Designing an antibody against an EthD domain

How does an antibody hold a surface where charged side chains sit among oily ones? Charges drawn out of water need polar partners, while hydrophobic groups need a close fit. This largely helical site on an EthD domain-containing protein from Helotiales poses both problems to our binder, an antibody Fv.

Target sequence: MTGIATIFYPADATFNLAHYRDKHMPLVLSLWKDIGLSHYFITEMDPECGYCMQVILLWDNIDHFREALESPSAETLMADVPNFSDKGPVILFGTQVGSSK

Starting Fv: VH: EVQLQESGPSLVKPSQTLSLTCSVTGDSVSIEWWSWIRKFPGNKLEYMGYIDKDGNTRYHPSLKSRISITRDTSKNQYYLQLNSVTTEDTATYYCASGRMEVWGAGTTVTVSS VL: DIVLTQSPATLSVTPGDSVSLSCRASQSVIFLLHWYQQKSHESPRLLIKYASELLSGIPSRFSGSGSGTDFTLSINSVETEDFGMYFCQQRLAGKGTFGGGTKLEIK

Folding the sequences together gives this model.
């Protein structure tokens, strides 16, 4: 079953989209595709939502997201966060239970 | 079914190297990551480090200068070496799977003159 | 370095009591907090993984909650076999830090 991880950064973060889109997320995919990450989708949020940025991560199984966070590669990814955000993320995740197609 | 069994000396003198073996059955040591943990007198647990499926290691910072974790895929074993031991290294040593759902029975090592 | 602080250090109770054990992290470990039980002369046993997921075969009187830095293990109606040591462990980025433990003992 497809796992979905959703990551939000708060609206009041000083956020570097170019680094996130062009450096950070490609690095995430390169480190985690062999653990089960297949796709990511970056959304610039409307400020009224309380968040400035969202990414959705598609996993072949949500347990693989949990394992990725416990892997040493997570340290590499966490060390890159100051290069694009001065605030930490909110992380939500689950198993996809339906879709329109 | 994965099973782990520690083996090695029960007594080591100060300044010597402690060497322990973990024998793994029911899974290949080369396709998973494997850990060493120790429990001190007084019931404190310390995560010592691991070796991953690629042979890369990571160690607790306080042990980094003294610890080595290695493996032998042909014997399906992995190993702990702890150099320059003191009485403070007296503990029960456990091997465990990387997710720590499976533990060995533990082996008690005393460091004493 | 992430430090896990467990409280109380010792909890003396009568069978049938309900209890809560605390684990606090010095920085966020997200949901990557796990609970172990260790009885005398036994290896540690994983009870709860990822803060709240009860392992198969563990009695339903055990439950876990929390996220970020503040985590709780709850035991509804303690049974005599529950006495022993309880440890929390965080595993963010493969670091594997344990808390100092809580001893659950008979009053």

Every structure here is predicted, and every outcome comes from comparing computed interfaces rather than from measurement. Numbering runs sequentially along each chain, not by an antibody scheme.

In the starting model, light-chain CDR-L1 rests against target L69, I91 and F93, while CDR-L3 runs along the target backbone at L69 and E70. Salt bridges reach target R66, E67, E70 and E75. Each candidate makes its swaps on the template, meaning the best design so far.

1. Is predicted binding lost with light-chain R91H/A93K? Yes, it declines sharply. In the template's CDR-L3, R91 forms a salt bridge with target E70, and A93 nestles against target A74 and E75 while hydrogen-bonding, backbone to backbone, with target L69. Histidine is short and mostly neutral, and lysine may crowd the alanine's space, but the candidate cannot be placed reliably enough to check either idea.

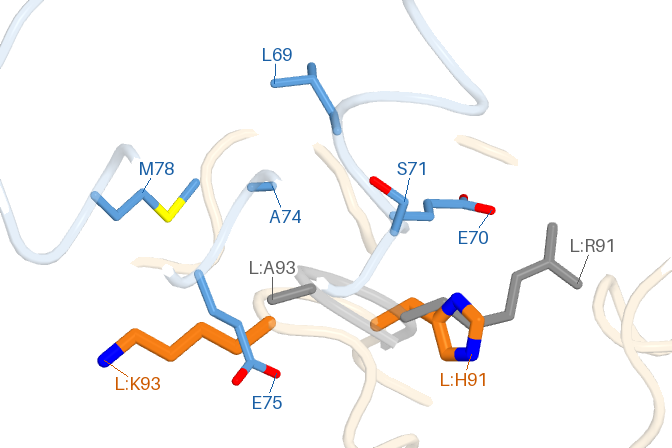
Light-chain R91H/A93K near target L69, E70, A74 and E75, with old side chains gray, new ones orange and target residues blue. Only one of the repeated predictions is pictured each time, with dashes for its possible hydrogen bonds; the discussion ignores those that don't recur across predictions.

2. What verdict describes the modelled effect of light-chain L32V/Y50R/L92F/G94D on binding? Decline, and a large one. Light-chain L32 ordinarily touches target L69 and E70, light-chain Y50 target R66 and E70, and light-chain L92 target M78, while light-chain G94 bonds to the target E70 backbone. No trustworthy complex emerges, although arginine beside target R66 and aspartate beside target E70 could both bring repulsion.

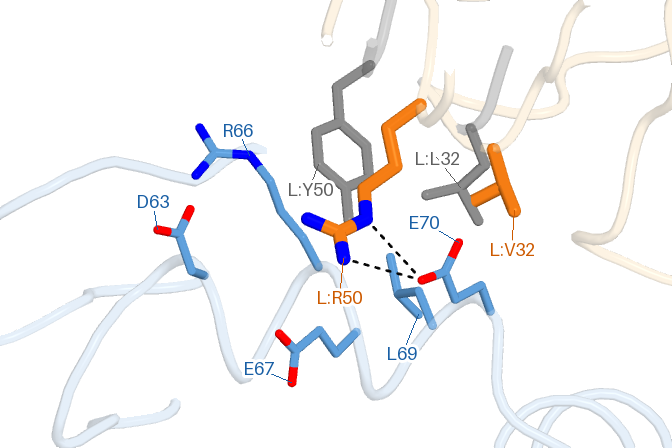
Light-chain L32V/Y50R near target R66, E67, L69 and E70.

3. Would you expect light-chain I30L/F31L/R91P/G94K to bind less or more avidly than the template? Far less avidly, by prediction. In CDR-L1, I30 covers target L69 and I91, and F31 meets target F93. Leucines keep that loop oily, but proline cannot replace the CDR-L3 salt bridge to target E70. With the candidate's placement uncertain, no single swap can be blamed.

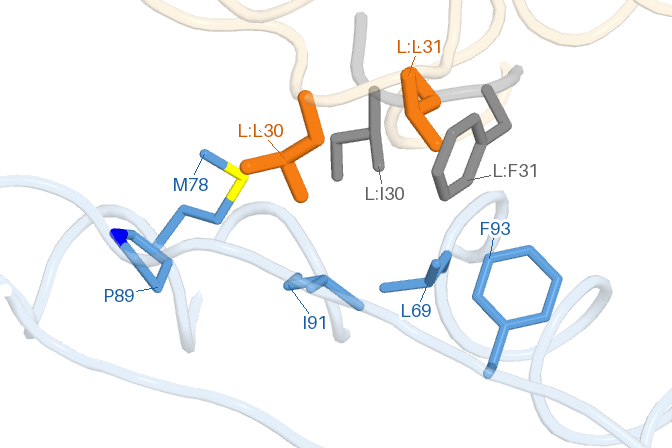
Light-chain I30L/F31L near target L69, I91 and F93.

4. Is predicted binding lost with heavy-chain R99K and light-chain I30L? No, it is gained, and this becomes the template. The CDR-H3 lysine keeps arginine's salt bridge to target E67, though with less packing, and the leucine covers target L69 and I91 as isoleucine did. Both preserve the local chemistry, and the contacts do not explain the gain.

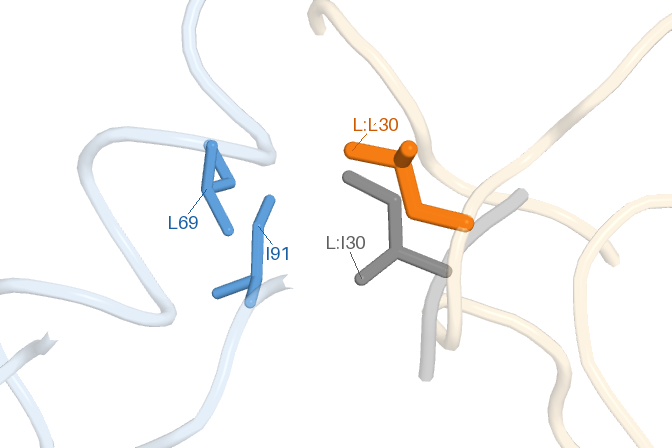
Light-chain I30L beside target L69 and I91.

5. What is the computed consequence of light-chain Y50Q/R91T for binding? Decline, and a steep one. The template lays that tyrosine against target R66 and pairs that arginine with target E70. Glutamine has no ring, and threonine has neither charge nor reach. Either loss could matter, but the model settles on no dependable arrangement.

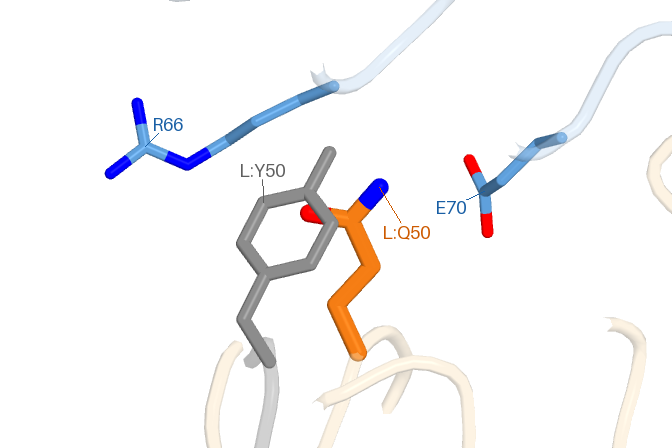
Light-chain Y50Q near target R66 and E70.

6. Can you tell me whether light-chain R91Y/G94P binds less or more avidly than the template? Much less avidly, the model predicts. Both original residues hold target E70, arginine by charge and glycine through a backbone hydrogen bond. Tyrosine is neutral, and proline stiffens the loop and lacks an amide hydrogen. Both links may therefore suffer, though the new contacts are uncertain.

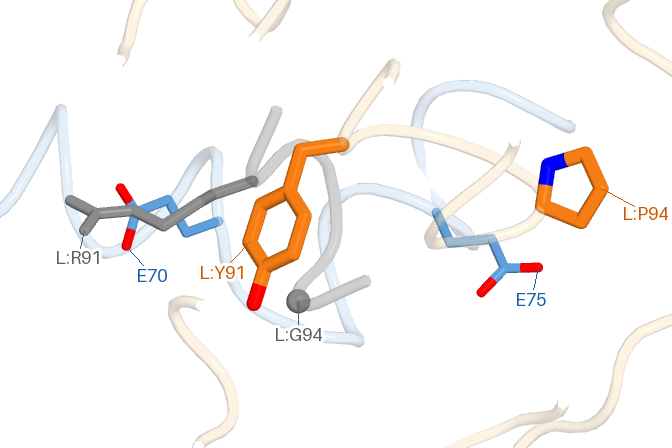
Light-chain R91Y/G94P near target E70 and E75.

7. Is modelled binding lost with heavy-chain V29I/N56D/K99G and light-chain A93Q? Yes, it falls heavily. Heavy-chain V29 and N56 have no lasting hold on the target, so suspicion falls on the other swaps. Glycine removes the charge that pairs with target E67, and glutamine adds bulk beside target A74 and E75. Without a reliable complex, this remains inference.

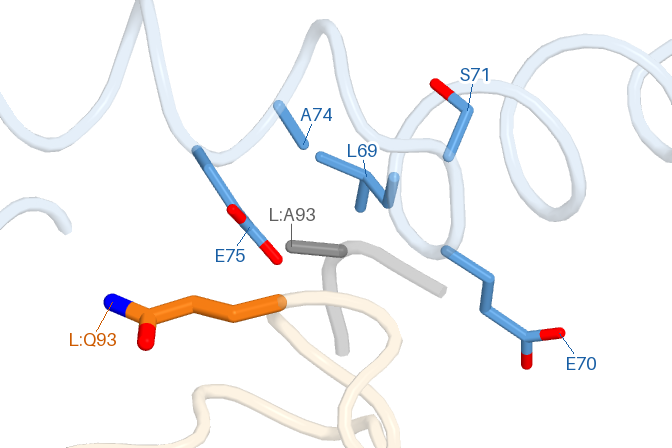
Light-chain A93Q near target L69, A74 and E75.

8. Which word sums up the predicted effect of heavy-chain D54S/R58Y on binding? Improvement, and both CDR-H2 swaps enter the template. The arginine touches target P72 and forms a salt bridge with target E75, whereas tyrosine keeps only the proline contact. Aromatic rings often sit well on proline, which may help here. Heavy-chain position 54 makes no consistent contact before or after, but an indirect contribution remains possible.

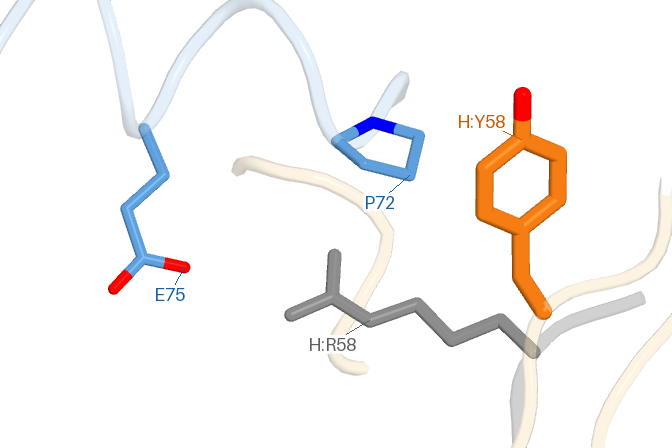
Heavy-chain R58Y near target P72 and E75.

9. Does heavy-chain S30T with light-chain L55V bind less or more avidly than the template? About equally avidly in the prediction, so the template stays. These CDR-H1 and CDR-L2 positions do not engage the target steadily with either residue, which fits the lack of effect from such mild swaps.

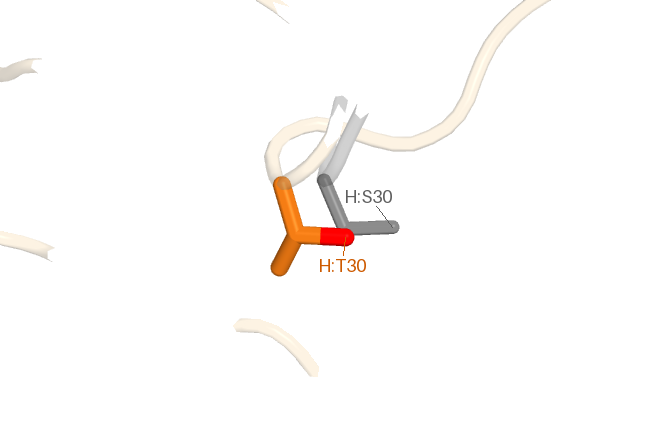
Heavy-chain S30T, with no target residue near enough to draw.

10. Is computed binding lost with heavy-chain Y50F and light-chain F31L/Y50T/K95I? Yes, by a wide margin. Heavy-chain F50 still meets target P72, and light-chain T50 still meets target R66. However, light-chain L31 keeps target F93 while losing target L69, and light-chain I95 gives up the salt bridge to target E75. Light-chain E53 also comes close to target D63, another acid. Thinner packing and poorer charge pairing may share the blame.

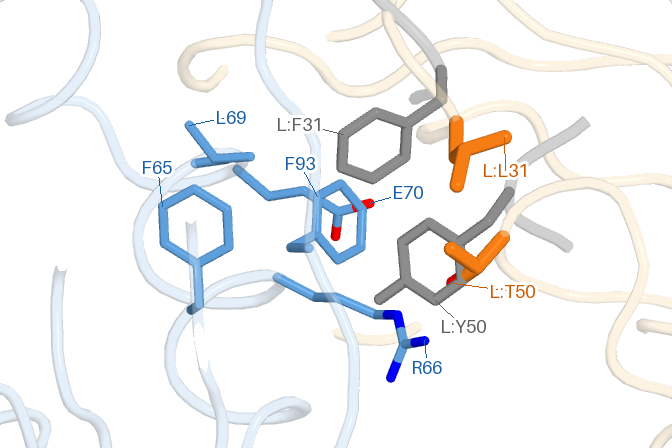
Light-chain F31L/Y50T near target R66, L69 and F93.

11. How would you describe, the expected binding consequence of heavy-chain Y58R/K99Y? Decline. The restored arginine finds no stable partner, giving up the contact with target P72. The new tyrosine lies against target E67 and E70 but cannot reproduce lysine's salt bridge to the former. Light-chain L30 also slips off target L69, so several losses may add up.

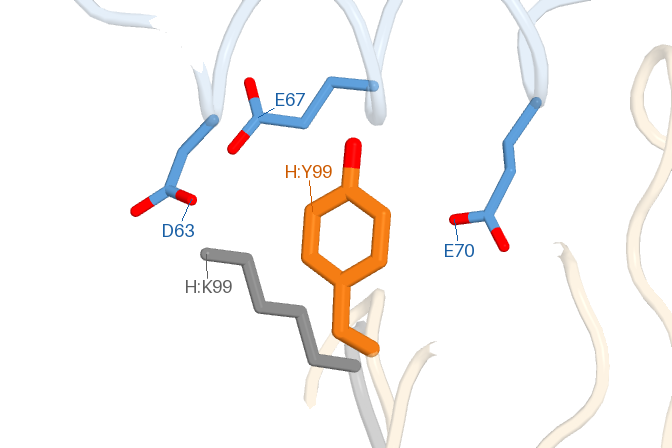
Heavy-chain K99Y near target D63, E67 and E70.

12. May I ask whether heavy-chain Y58F with light-chain A93I binds less or more avidly than the template? Far less avidly, as modelled. Phenylalanine retains the contact with target P72. Isoleucine touches target E75 but loses alanine's contact with target A74 and its backbone bond to target L69. Light-chain G94 loses its bond to target E70 too, and light-chain L30 leaves target L69. The branched side chain probably pries CDR-L3 away, although neither swap is tested alone.

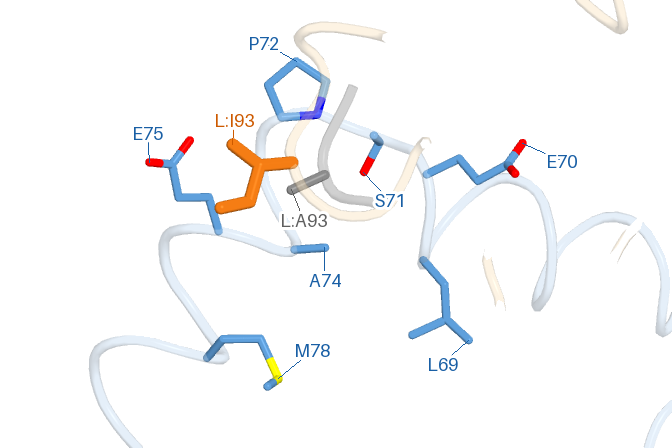
Light-chain A93I near target L69, E70, A74 and E75.

13. Is predicted binding lost with heavy-chain W33E/T57A/G98K/M100G? No, it is gained, and all four swaps join the template. Where glycine offered no contact, heavy-chain K98 in CDR-H3 hydrogen-bonds to the backbone of target E70. Heavy-chain W33 only grazes target E70 and S71, and its replacement makes no steady contact, nor do heavy-chain positions 57 and 100. The new bond is a plausible, unproven cause of the gain, which comes even as light-chain K95 loses its salt bridge to target E75.

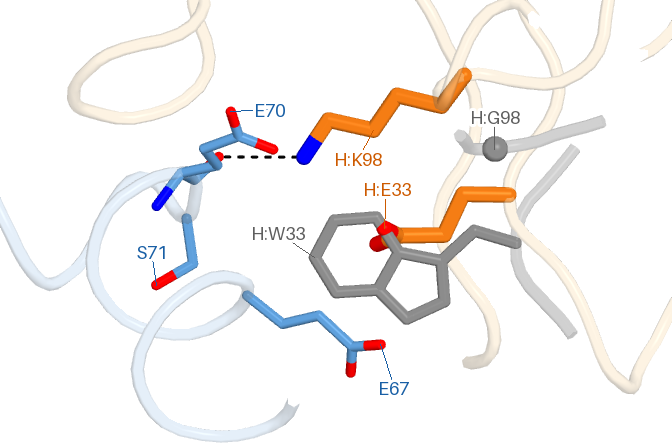
Heavy-chain W33E/G98K near target E67, E70 and S71.

14. What verdict fits the computed effect of light-chain F31H/Y50L on binding? Decline, and a severe one. Light-chain F31 spans target R66, L69 and F93 in the template, whereas the smaller, more polar histidine merely brushes the last of these. Leucine still touches target R66, as tyrosine did. Light-chain K95 regains its bridge to target E75, apparently too little to offset the missing aromatic packing.

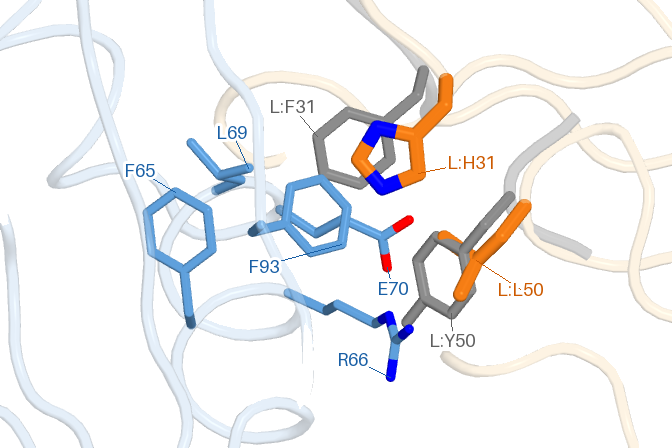
Light-chain F31H/Y50L near target R66, L69 and F93.

15. Would you say light-chain E53Y/R91Y binds less or more avidly than the template? Much less avidly, according to the model. The CDR-L2 glutamate's salt bridge to target R66 disappears with no contact in its place, and light-chain Y91 touches target E70 without balancing its charge. Light-chain K95 again pairs with target E75, but that seems a poor exchange for the bridges removed.

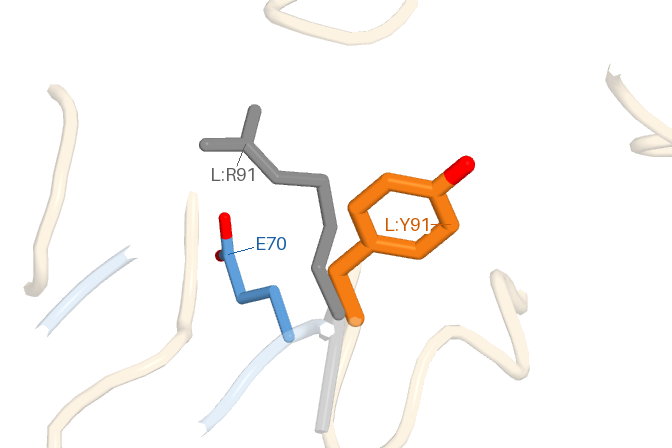
Light-chain R91Y beside target E70.

16. Is modelled binding lost with heavy-chain E32D and light-chain L30F? No, it is roughly preserved, and the template stays. Neither heavy-chain acid holds the target steadily. The phenylalanine keeps leucine's contact with target I91 and trades target L69 for target P89, perhaps an even exchange of hydrophobic surface.

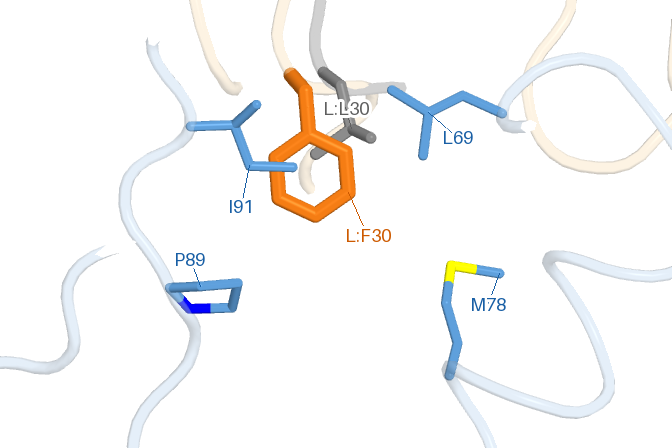
Light-chain L30F near target L69, M78, P89 and I91.

The best design overall is candidate 13, predicted to bind far better than the starting Fv. It carries heavy-chain W33E/D54S/T57A/R58Y/G98K/R99K/M100G and light-chain I30L.

Final Fv: VH: EVQLQESGPSLVKPSQTLSLTCSVTGDSVSIEEWSWIRKFPGNKLEYMGYIDKSGNAYYHPSLKSRISITRDTSKNQYYLQLNSVTTEDTATYYCASKKGEVWGAGTTVTVSS VL: DIVLTQSPATLSVTPGDSVSLSCRASQSVLFLLHWYQQKSHESPRLLIKYASELLSGIPSRFSGSGSGTDFTLSINSVETEDFGMYFCQQRLAGKGTFGGGTKLEIK

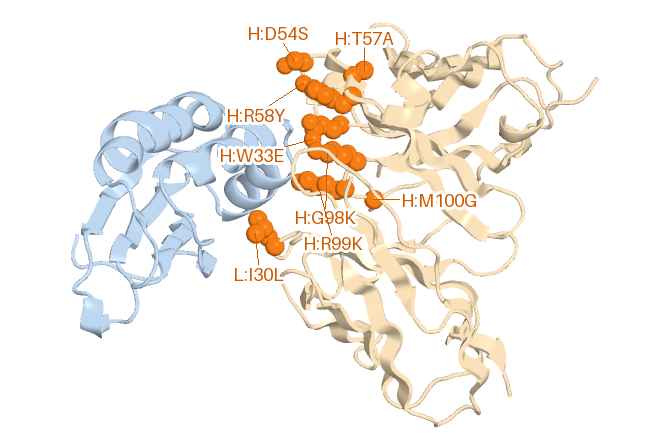
The whole final complex, with the target pale blue, the binder pale orange and side chains that differ from the start as orange spheres.

What, then, does this target want? Because swaps always come in groups, each preference is an inference. The predictions favor surrounding target E70 with light-chain R91 for charge, light-chain H34 for hydrogen bonding and heavy-chain K98 for its backbone. They also favor a positive residue at heavy-chain 99 facing target E67, and an acid at light-chain 53 facing target R66. Salt bridges to target E75 appear dispensable.

For shape, they favor small residues at light-chain 93 and 94, where the backbones meet, and aromatic rings at light-chain 31, light-chain 50 and heavy-chain 58, against target F93, R66 and P72 respectively. Light-chain L32 and L92 complete the packing, while light-chain 30 accepts several hydrophobic side chains. What the predictions discourage is removing the charge at light-chain 91, enlarging light-chain 93 or 94, and giving up the phenylalanine and tyrosine at light-chain 31 and 50.